# Fitting a minibinder to a bacterial lipoprotein domain

The surface this binder covers is made mostly of strands and loops, with a small contribution from a helix. It mixes tyrosine rings with polar and charged side chains. It belongs to the target, an ABC-type transport auxiliary lipoprotein component domain-containing protein from Gammaproteobacteria.

Target sequence: MRYIIGIFVLMLTACSSQPEKTYYQLPDIYQTGVSAQVTTIQSAKKPQIWVQPIRLSSMLVNAGIVYQTTDINYTVANQHLWINPLDQQLQQNLISGLTKALPGTVVANQPVEDNLAKLTVTVNYFQGRYDGQIIISGDWIYTENNKVINQPFSLVLPQTEDGYPALVRTLGQGWEQVISDIAKAIQAQY

Starting binder, 66 residues: SIELEIRRIELIEEYLELKEEQKALLAFIETLSDDAPAYFELDMEYLGIGRRRYETMQKIKEAFAQ

Predicted starting complex, target first:
């Protein structure tokens, strides 16, 4: 019975083009971070934040968007793909978000100043789930001379609309929240 | 009340039906080749059932909070 339906579907598409693929990019970061006005001129030198390459768990390295099907099973989508490697998208959004949230601080993926802090972010989960929610988890380490901040993050957010575009937007919202939390923790050191 | 208990049971049954439907859909998707034309739409349907599970679970929580 299932094979007859599958054969029928294949026959209907046998004269058509290849299966469609859709490519996704995380939304740009425009609303991230502390809205604190710099109320005074910053008199002390702030180190540049040197953002390291984002460390992804191995299942996130593939082009397909990941979703969790059980507590221990995962699927990488075949036809819903990241247009650019996920680590590059996350790093670019992180740099953009921290730059906006930490005015007066240079944030870049290259060391361009003598006084440097390093930020290393590891992302373990960045996926949809069978229960209509997304999960983003990992940790970040910020080092500046004698200061070390090491914080985990774990977010679970509901999708409010169906489909992969909503999944991608919800993942983007979660990443914005992570960036905001990092910015607040770093700013508290100033 | 008896009405509240009936609603609680109905919501739980709806949730379990969605869970079984989603499980069956996943099992079918796993029989498909990576290139199958139906794969594109079935993945989207899978996520849609997930969202309906979430909504039903919220209704269950509300029904048990009364």
């Amino acid at each position: 019975m299932r094979y007859i339906i599958g054969i029928f579907v294949l026959m209907l598409t046998a004269c058509s083009s290849q299966p469609e693929k859709t490519y996704y990019q995380l939304p740009d970061i425009y609303q991230t971070g502390v809205s604190a006005q710099v109320t005074t001129i910053q008199s002390a030198k702030k180190p540049q934040i040197w953002v390291q390459p984002i460390r992804l768990s191995s299942m996130l390295v593939n082009a397909g968007i990941v979703y969790q099907t059980t507590d221990i099973n995962y699927t990488v989508a075949n036809q819903h793909l990241w247009i650019n490697p996920l680590d590059q998208q996350l790093q670019q959004n992180l740099i953009s978000g921290l730059t906006k949230a930490l005015p007066g601080t240079v944030v870049a993926n290259q060391p361009v100043e003598d006084n440097l802090a390093k930020l290393t972010v590891t992302v373990n989960y960045f996926q949809g789930r069978y229960d209509g929610q997304i999960i983003i988890s990992g940790d970040w380490i910020y080092t500046e001379n004698n200061k070390v901040i090491n914080q985990p993050f774990s977010l679970v957010l509901p999708q409010t609309e169906d489909g992969y575009p909503a999944l991608v937007r919800t993942l983007g919202q979660g990443w914005e929240q992570v960036i905001s939390d990092i910015a607040k923790a770093i700013q508290a050191q100033y | 009340s008896i009405e509240l208990e009936i609603r609680r049971i109905e919501l739980i049954e709806e949730y379990l039906e969605l869970k079984e439907e989603q499980k069956a859909l996943l099992a079918f998707i796993e029989t498909l080749s990576d290139d199958a034309p139906a794969y594109f739409e079935l993945d989207m349907e899978y996520l849609g059932i997930g969202r309906r599970r979430y909504e039903t679970m919220q209704k269950i929580k509300e029904a048990f909070a009364q």

Three stretches of the target supply the site: Y67 to H80, R129 to Q133, and Q159 to L167. On the binder, the mutated positions up to 31 lie in helix 1, and those from 40 onward in helix 2.

However plausible they look, all structures and binding effects here are computed, not measured. Each variant is made from the working design, the best so far, and is compared with it. Mutations carry forward only when predicted binding improves.

## T to D at position 31, Y to Q at position 54

The starting binder has no reliable pose on the target, so the partners of its T31 and Y54 are unknown. Would you keep this variant or drop it?

Prediction: Drop it; modelled binding suffers. With an added charge and one less ring, the pose remains uncertain, leaving no contacts to explain the loss.

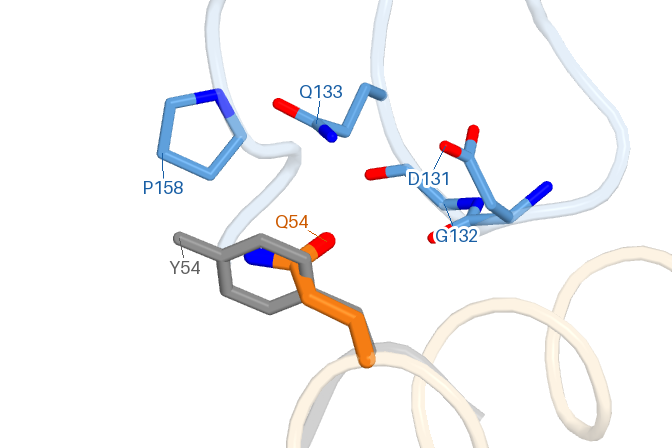
Y to Q at position 54 near target D131 and Q133, with the old side chain gray, the new one orange and target residues blue. These views use one predicted model apiece and draw its polar contacts as dashes; some don't hold up in repeat predictions, and the text doesn't count them.

## Y to D at position 46, G to W at position 50

Binder Y46 and G50, about a turn apart in helix 2, have no dependable contacts. Does this variant lose affinity?

Prediction: Yes, it is expected to. Moving aromatic bulk along the helix yields no convincing pose.

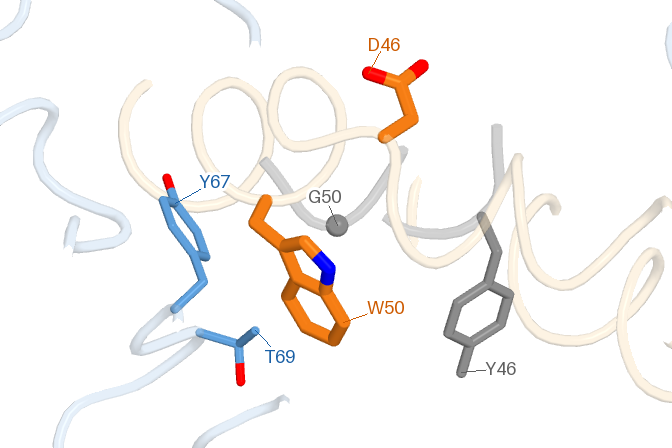
Y to D at position 46 and G to W at position 50 near target Y67 and T69, with the old binder overlaid on the new pose.

## Q to F at position 22, Y to D at position 46

Neither Q22 nor Y46 of the binder has known partners. True or false: this variant and the working design bind about equally?

Prediction: False; the variant is computed to bind worse. Its placement is unresolved, and either mutation could be responsible.

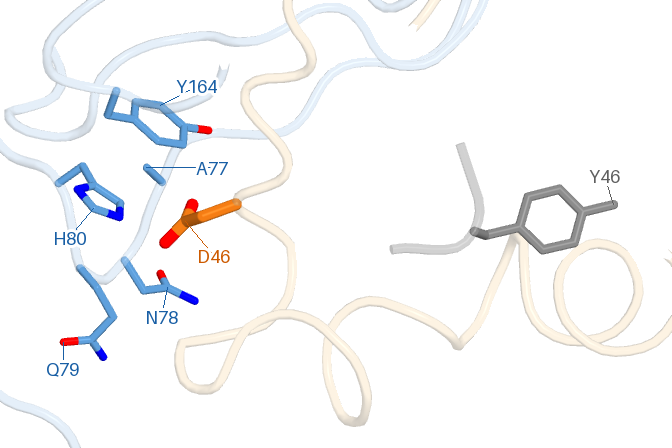
Y to D at position 46 near target N78, H80 and Y164, with the old binder overlaid.

## Q to V at position 22, T to W at position 31

Binder Q22 and T31 are polar helix 1 residues with no assignable contacts. What binding outcome do you expect?

Prediction: Binding is likely impaired. Making these positions more hydrophobic does not settle the binder on the target.

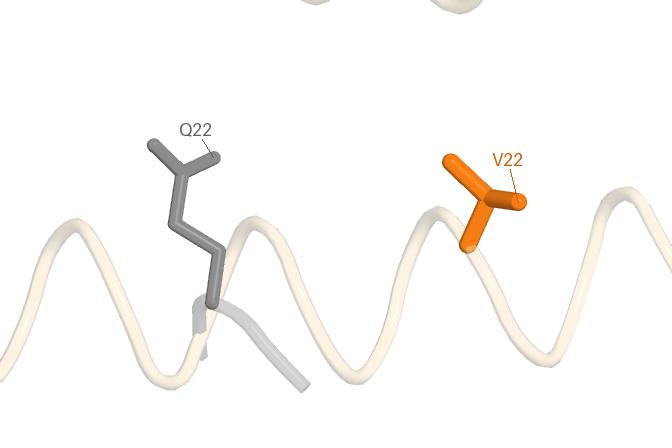
Q to V at position 22, with the old binder overlaid and no target residue close enough to draw.

## R to K at position 51, Y to Q at position 54

What binder R51 and Y54 touch is unclear. What is the net effect of this pair?

Prediction: A net loss in modelled binding. Lysine keeps the positive charge and glutamine removes a ring, but without a trustworthy pose the cause stays open.

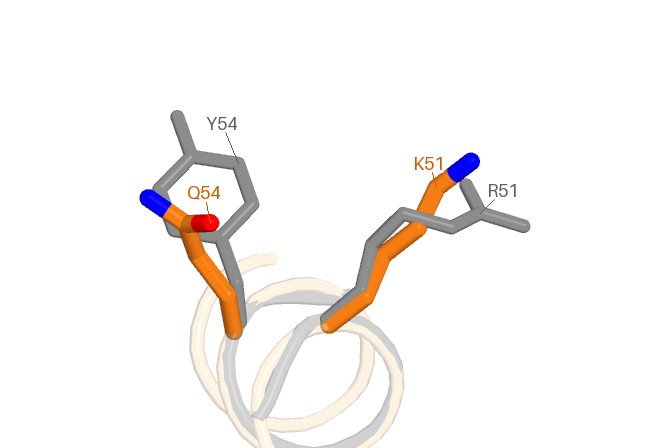
R to K at position 51 and Y to Q at position 54, with the old binder overlaid and no target residue nearby.

## L to F at position 47, R to K at position 52

Binder L47 and R52 have no established partners, and each mutation stays within its chemical class. Keep or drop?

Prediction: Drop it; computed binding suffers. The pose is too uncertain to show why.

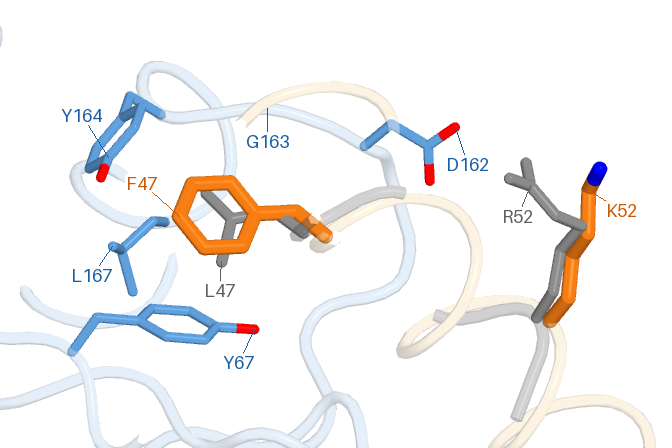
L to F at position 47 and R to K at position 52 near target Y67, D162 and Y164.

## R to Q at position 51, Y to F at position 54

Binder R51 gives up its charge and Y54 its hydroxyl, neither having known contacts. Is affinity lost?

Prediction: Yes, predicted affinity falls. The binder again finds no definite placement.

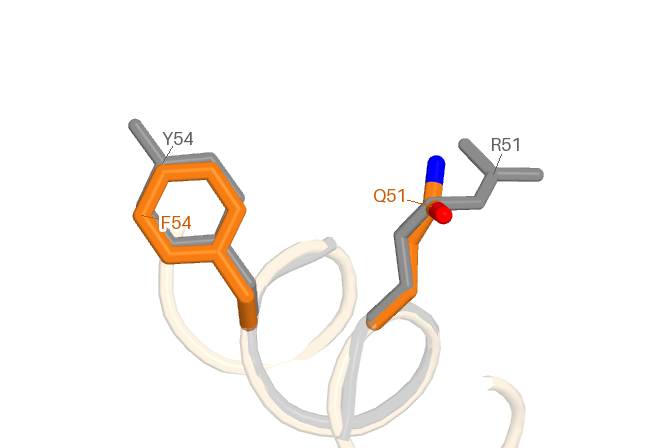
R to Q at position 51 and Y to F at position 54, with the old binder overlaid and no target residue nearby.

## R to E at position 53, Y to F at position 54

The charge of binder R53 is reversed and Y54 sheds its hydroxyl; the partners of both are undetermined. True or false: binding stays about the same?

Prediction: False; modelled binding is worse, with no reliable contacts to interpret. The starting sequence is still the working design.

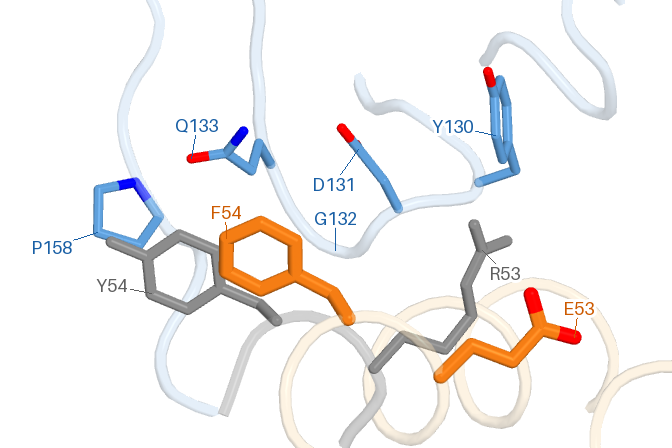
R to E at position 53 and Y to F at position 54 near target Y130, D131 and Q133.

## Q to F at position 22, F to D at position 40

Binder Q22 and F40 have no known partners. What is the net effect of adding a ring to helix 1 and trading one for an acid in helix 2?

Prediction: A large net gain in computed binding, and both mutations enter the working design. A clear pose emerges, with binder F22 against target Y130. Binder D40 lies against target A77 to H80 and Y164, hydrogen bonding to the backbone of N78, Q79 and H80. Its own backbone bonds to target Y164.

A carboxylate suits backbone NH groups, and phenylalanine suits a tyrosine ring. Either or both may anchor the pose.

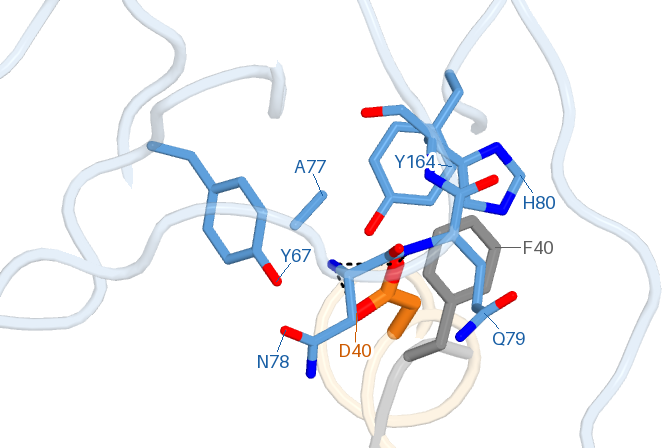
F to D at position 40 near target N78, Q79, H80 and Y164, with the old binder overlaid.

## L to T at position 25, R to K at position 51

Binder L25 makes no lasting target contact. Binder R51 rests against target G132, Q159 and E161 and forms a salt bridge with D162. What outcome do you expect?

Prediction: Binding is likely to be severely impaired, and the pose becomes uncertain. Lysine may lack the reach and hydrogen bonding of arginine, or threonine may destabilize helix 1.

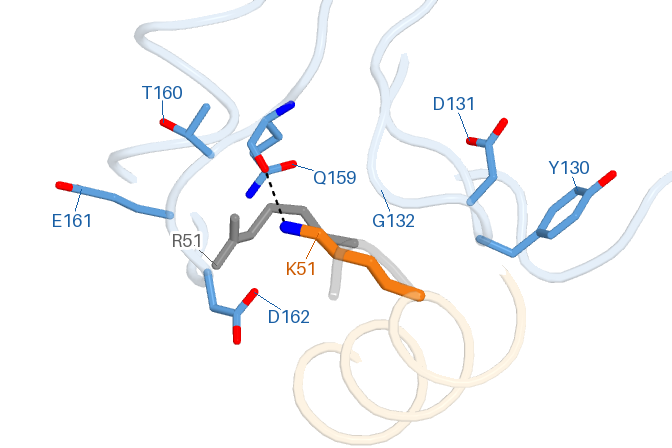
R to K at position 51 near target G132, Q159, E161 and D162.

## L to F at position 26, L to I at position 47

Binder L26 grazes target T70, while binder L47 sits against target Y67, R129 and Y130. Would you keep this variant?

Prediction: Drop it; predicted binding suffers. Binder F26 meets target T70 more fully, but I47 loses target R129. Binder D43 shifts its hydrogen bond from target Y67 to T75, and binder D40 loses its backbone bond to target Y164. These disturbances may outweigh the added packing.

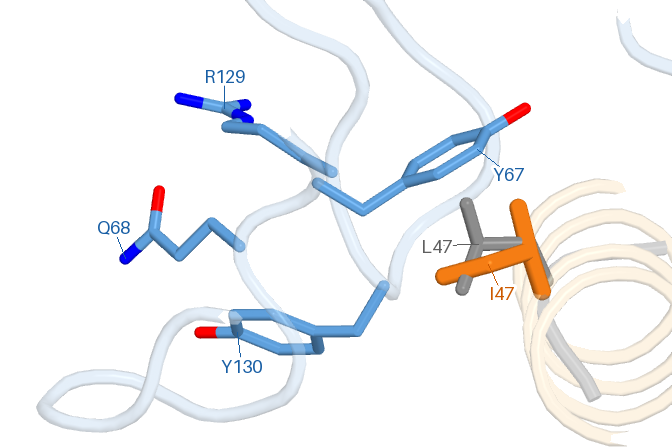
L to I at position 47 near target Y67, R129 and Y130.

## L to K at position 26, Y to L at position 54

Binder L26 only brushes target T70, and binder Y54 leans on target Q133. Does this variant lose affinity?

Prediction: Yes, modelled affinity drops sharply, and the binder can no longer be placed reliably. Leucine may fit this polar patch less well than a flat ring, or lysine may be unwelcome at position 26.

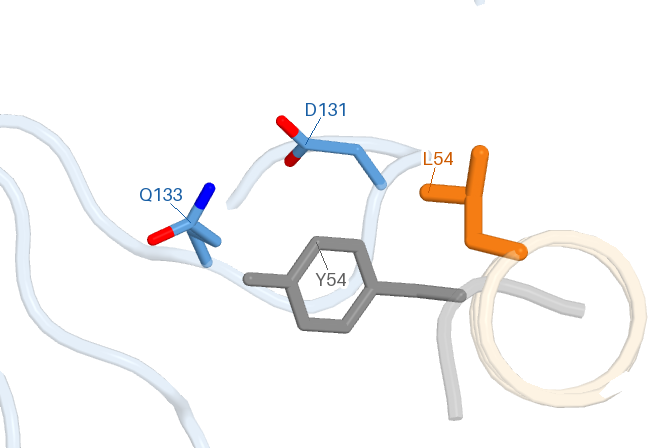
Y to L at position 54 near target D131 and Q133.

## D to W at position 43, L to I at position 47

Binder D43 touches and hydrogen bonds to target Y67. Binder L47 contacts target Y67, R129 and Y130. True or false: this variant binds about as well as the working design?

Prediction: False; it is predicted to bind better, and both mutations carry forward. Binder W43 spreads across target Y67, T69 and T75. Binder I47 keeps only target Y67, and binder F28 loses target M11.

The broad indole ring plausibly buries enough surface to repay the lost hydrogen bond. Isoleucine also appears in the weaker variant with F26, which hints that tryptophan helps, though it is not tested alone.

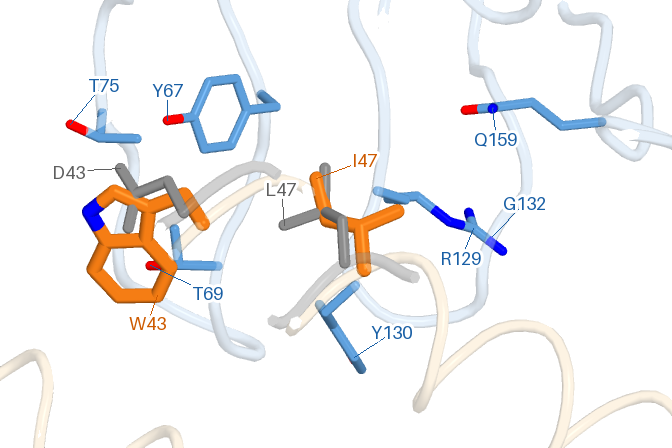
D to W at position 43 and L to I at position 47 near target Y67, T69, T75 and Y130.

## E to Y at position 41, R to K at position 52

Binder E41 hydrogen bonds to target H80, and binder R52 forms a salt bridge with target D162. How do you expect binding to compare?

Prediction: It is likely impaired. Binder Y41 contacts target L10 instead of H80, and binder K52 scarcely reaches target D162. Binder D40 picks up a hydrogen bond to target H80, apparently too little to replace the two lost polar links.

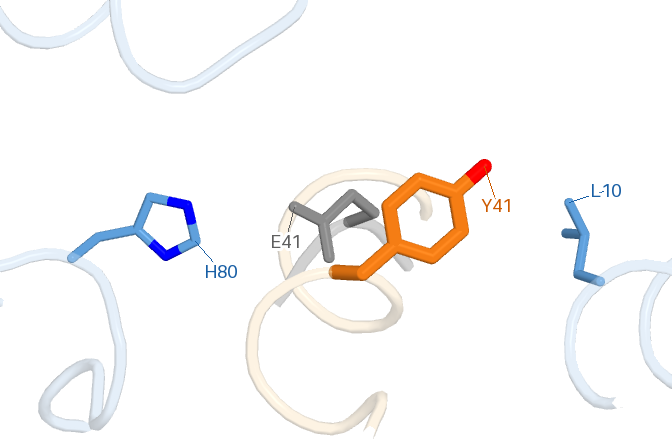
E to Y at position 41 near target L10 and H80.

## I to W at position 47, R to N at position 51

Binder I47 touches target Y67. Binder R51 lies along target G132, Q159 and E161 and pairs with D162. What is the net effect?

Prediction: A large net loss in computed binding, with no dependable pose. Asparagine is short and neutral, so it cannot reproduce the salt bridge. Tryptophan may also crowd the space beside binder W43.

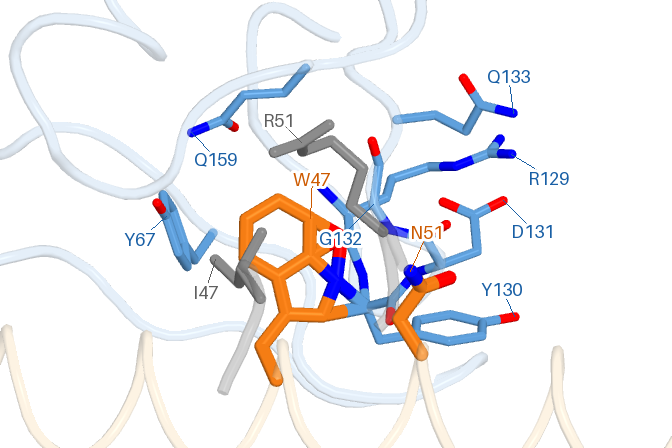
I to W at position 47 and R to N at position 51 near target Y67, Y130, G132 and Q159.

## K to E at position 19, D to Y at position 40

Binder K19 has no persistent target partner. Binder D40 contacts target A77 to H80 and Y164, bonding to the backbone of N78 and Q79. Keep or drop?

Prediction: Keep it; modelled binding improves, and both mutations join the working design. Binder Y40 covers target T75, A77, N78 and Q79. It retains the bond to the N78 backbone and its own backbone bond to target Y164. Binder M44 gains target Y67, while binder W43 loses target T75 and binder D34 loses a backbone bond to target N78.

Tyrosine may help by combining a broad ring with a hydrogen bonding group. Binder E19 has no steady contact, but its reversed charge could contribute indirectly.

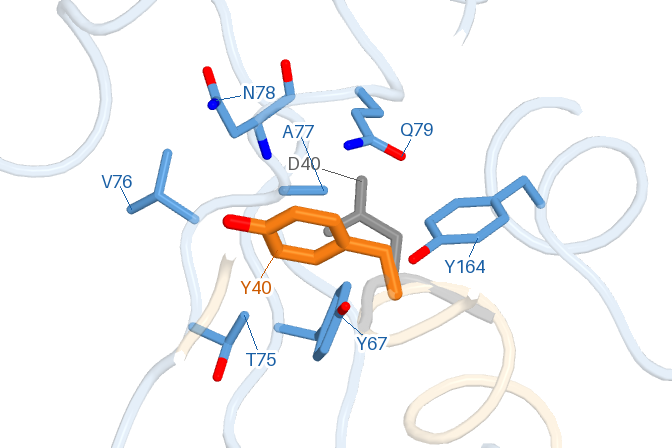
D to Y at position 40 near target T75, A77, N78, Q79 and Y164.

## R to N at position 51, Y to T at position 54

Binder R51 still contacts target G132, Q159, E161 and D162, while binder Y54 rests on target D131 and Q133. Is affinity lost?

Prediction: Yes, a large loss is expected, and the pose is no longer defined. Both replacements are smaller and probably cannot reach these partners; their separate costs are unknown.

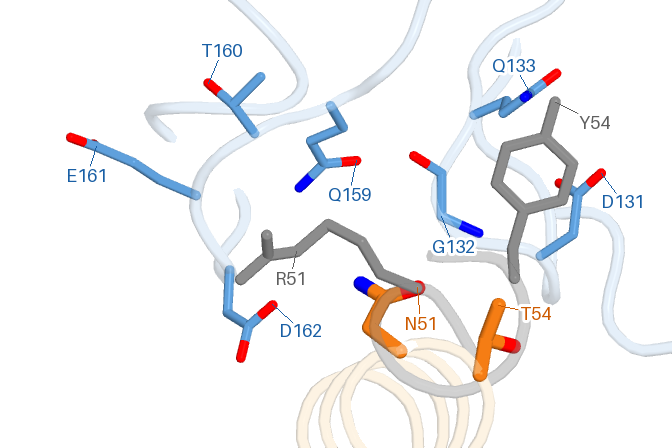
R to N at position 51 and Y to T at position 54 near target D131, Q133 and D162.

## Y to A at position 40, E to D at position 41

Binder Y40 covers target T75 and A77 to Q79, and binder E41 bonds to target H80. True or false: binding stays about equal?

Prediction: False; computed binding is far worse. Binder D41 still bonds to target H80, but binder A40 keeps only its backbone bond to target Y164. Binder M44 loses target Y67, although binder D34 regains its bond to target N78. The missing ring seems the likelier cause, but the shorter acid may share the blame.

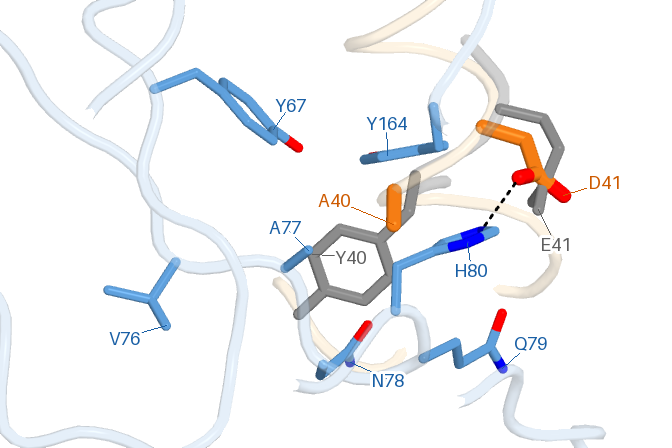
Y to A at position 40 and E to D at position 41 near target N78, Q79, H80 and Y164.

## The overall best design

The best design carries K to E at position 19, Q to F at position 22, F to Y at position 40, D to W at position 43 and L to I at position 47. It is predicted to bind far better than the start, with a confidently modelled interface.

Final sequence: SIELEIRRIELIEEYLELEEEFKALLAFIETLSDDAPAYYELWMEYIGIGRRRYETMQKIKEAFAQ

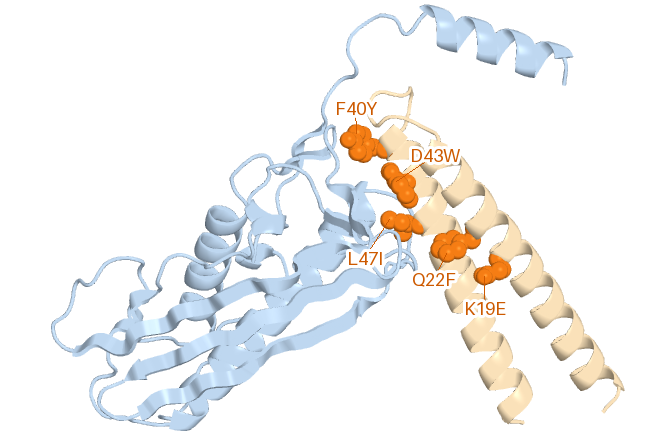
The whole final complex, with the target pale blue, the binder pale orange and side chains that differ from the start as orange spheres.

## What this target wants from a binder

The predictions favor an interface carried mainly by helix 2, with aromatic and hydrophobic side chains around the target's tyrosines. Binder W43, M44 and I47 gather on target Y67, and binder F22 and Y46 meet target Y130. Binder Y46 also bonds to the backbone of target T69, while binder L26 rests on target T70.

At position 40, they favor a side chain that both covers the target loop around N78 and hydrogen bonds to its backbone. Aspartate does this, as does the tyrosine of the best design. They also favor binder E41 facing target H80, arginines at 51 and 52 pairing with target D162, and binder Y54 against target D131 and Q133.

The predictions argue against replacing R51 or shrinking Y54, since every such variant of a well-placed binder loses its pose. Alanine at 40 and tryptophan at 47 look risky too, and lysine should not be assumed to stand in for arginine. Because the mutations come in pairs, these preferences for single positions remain inferences.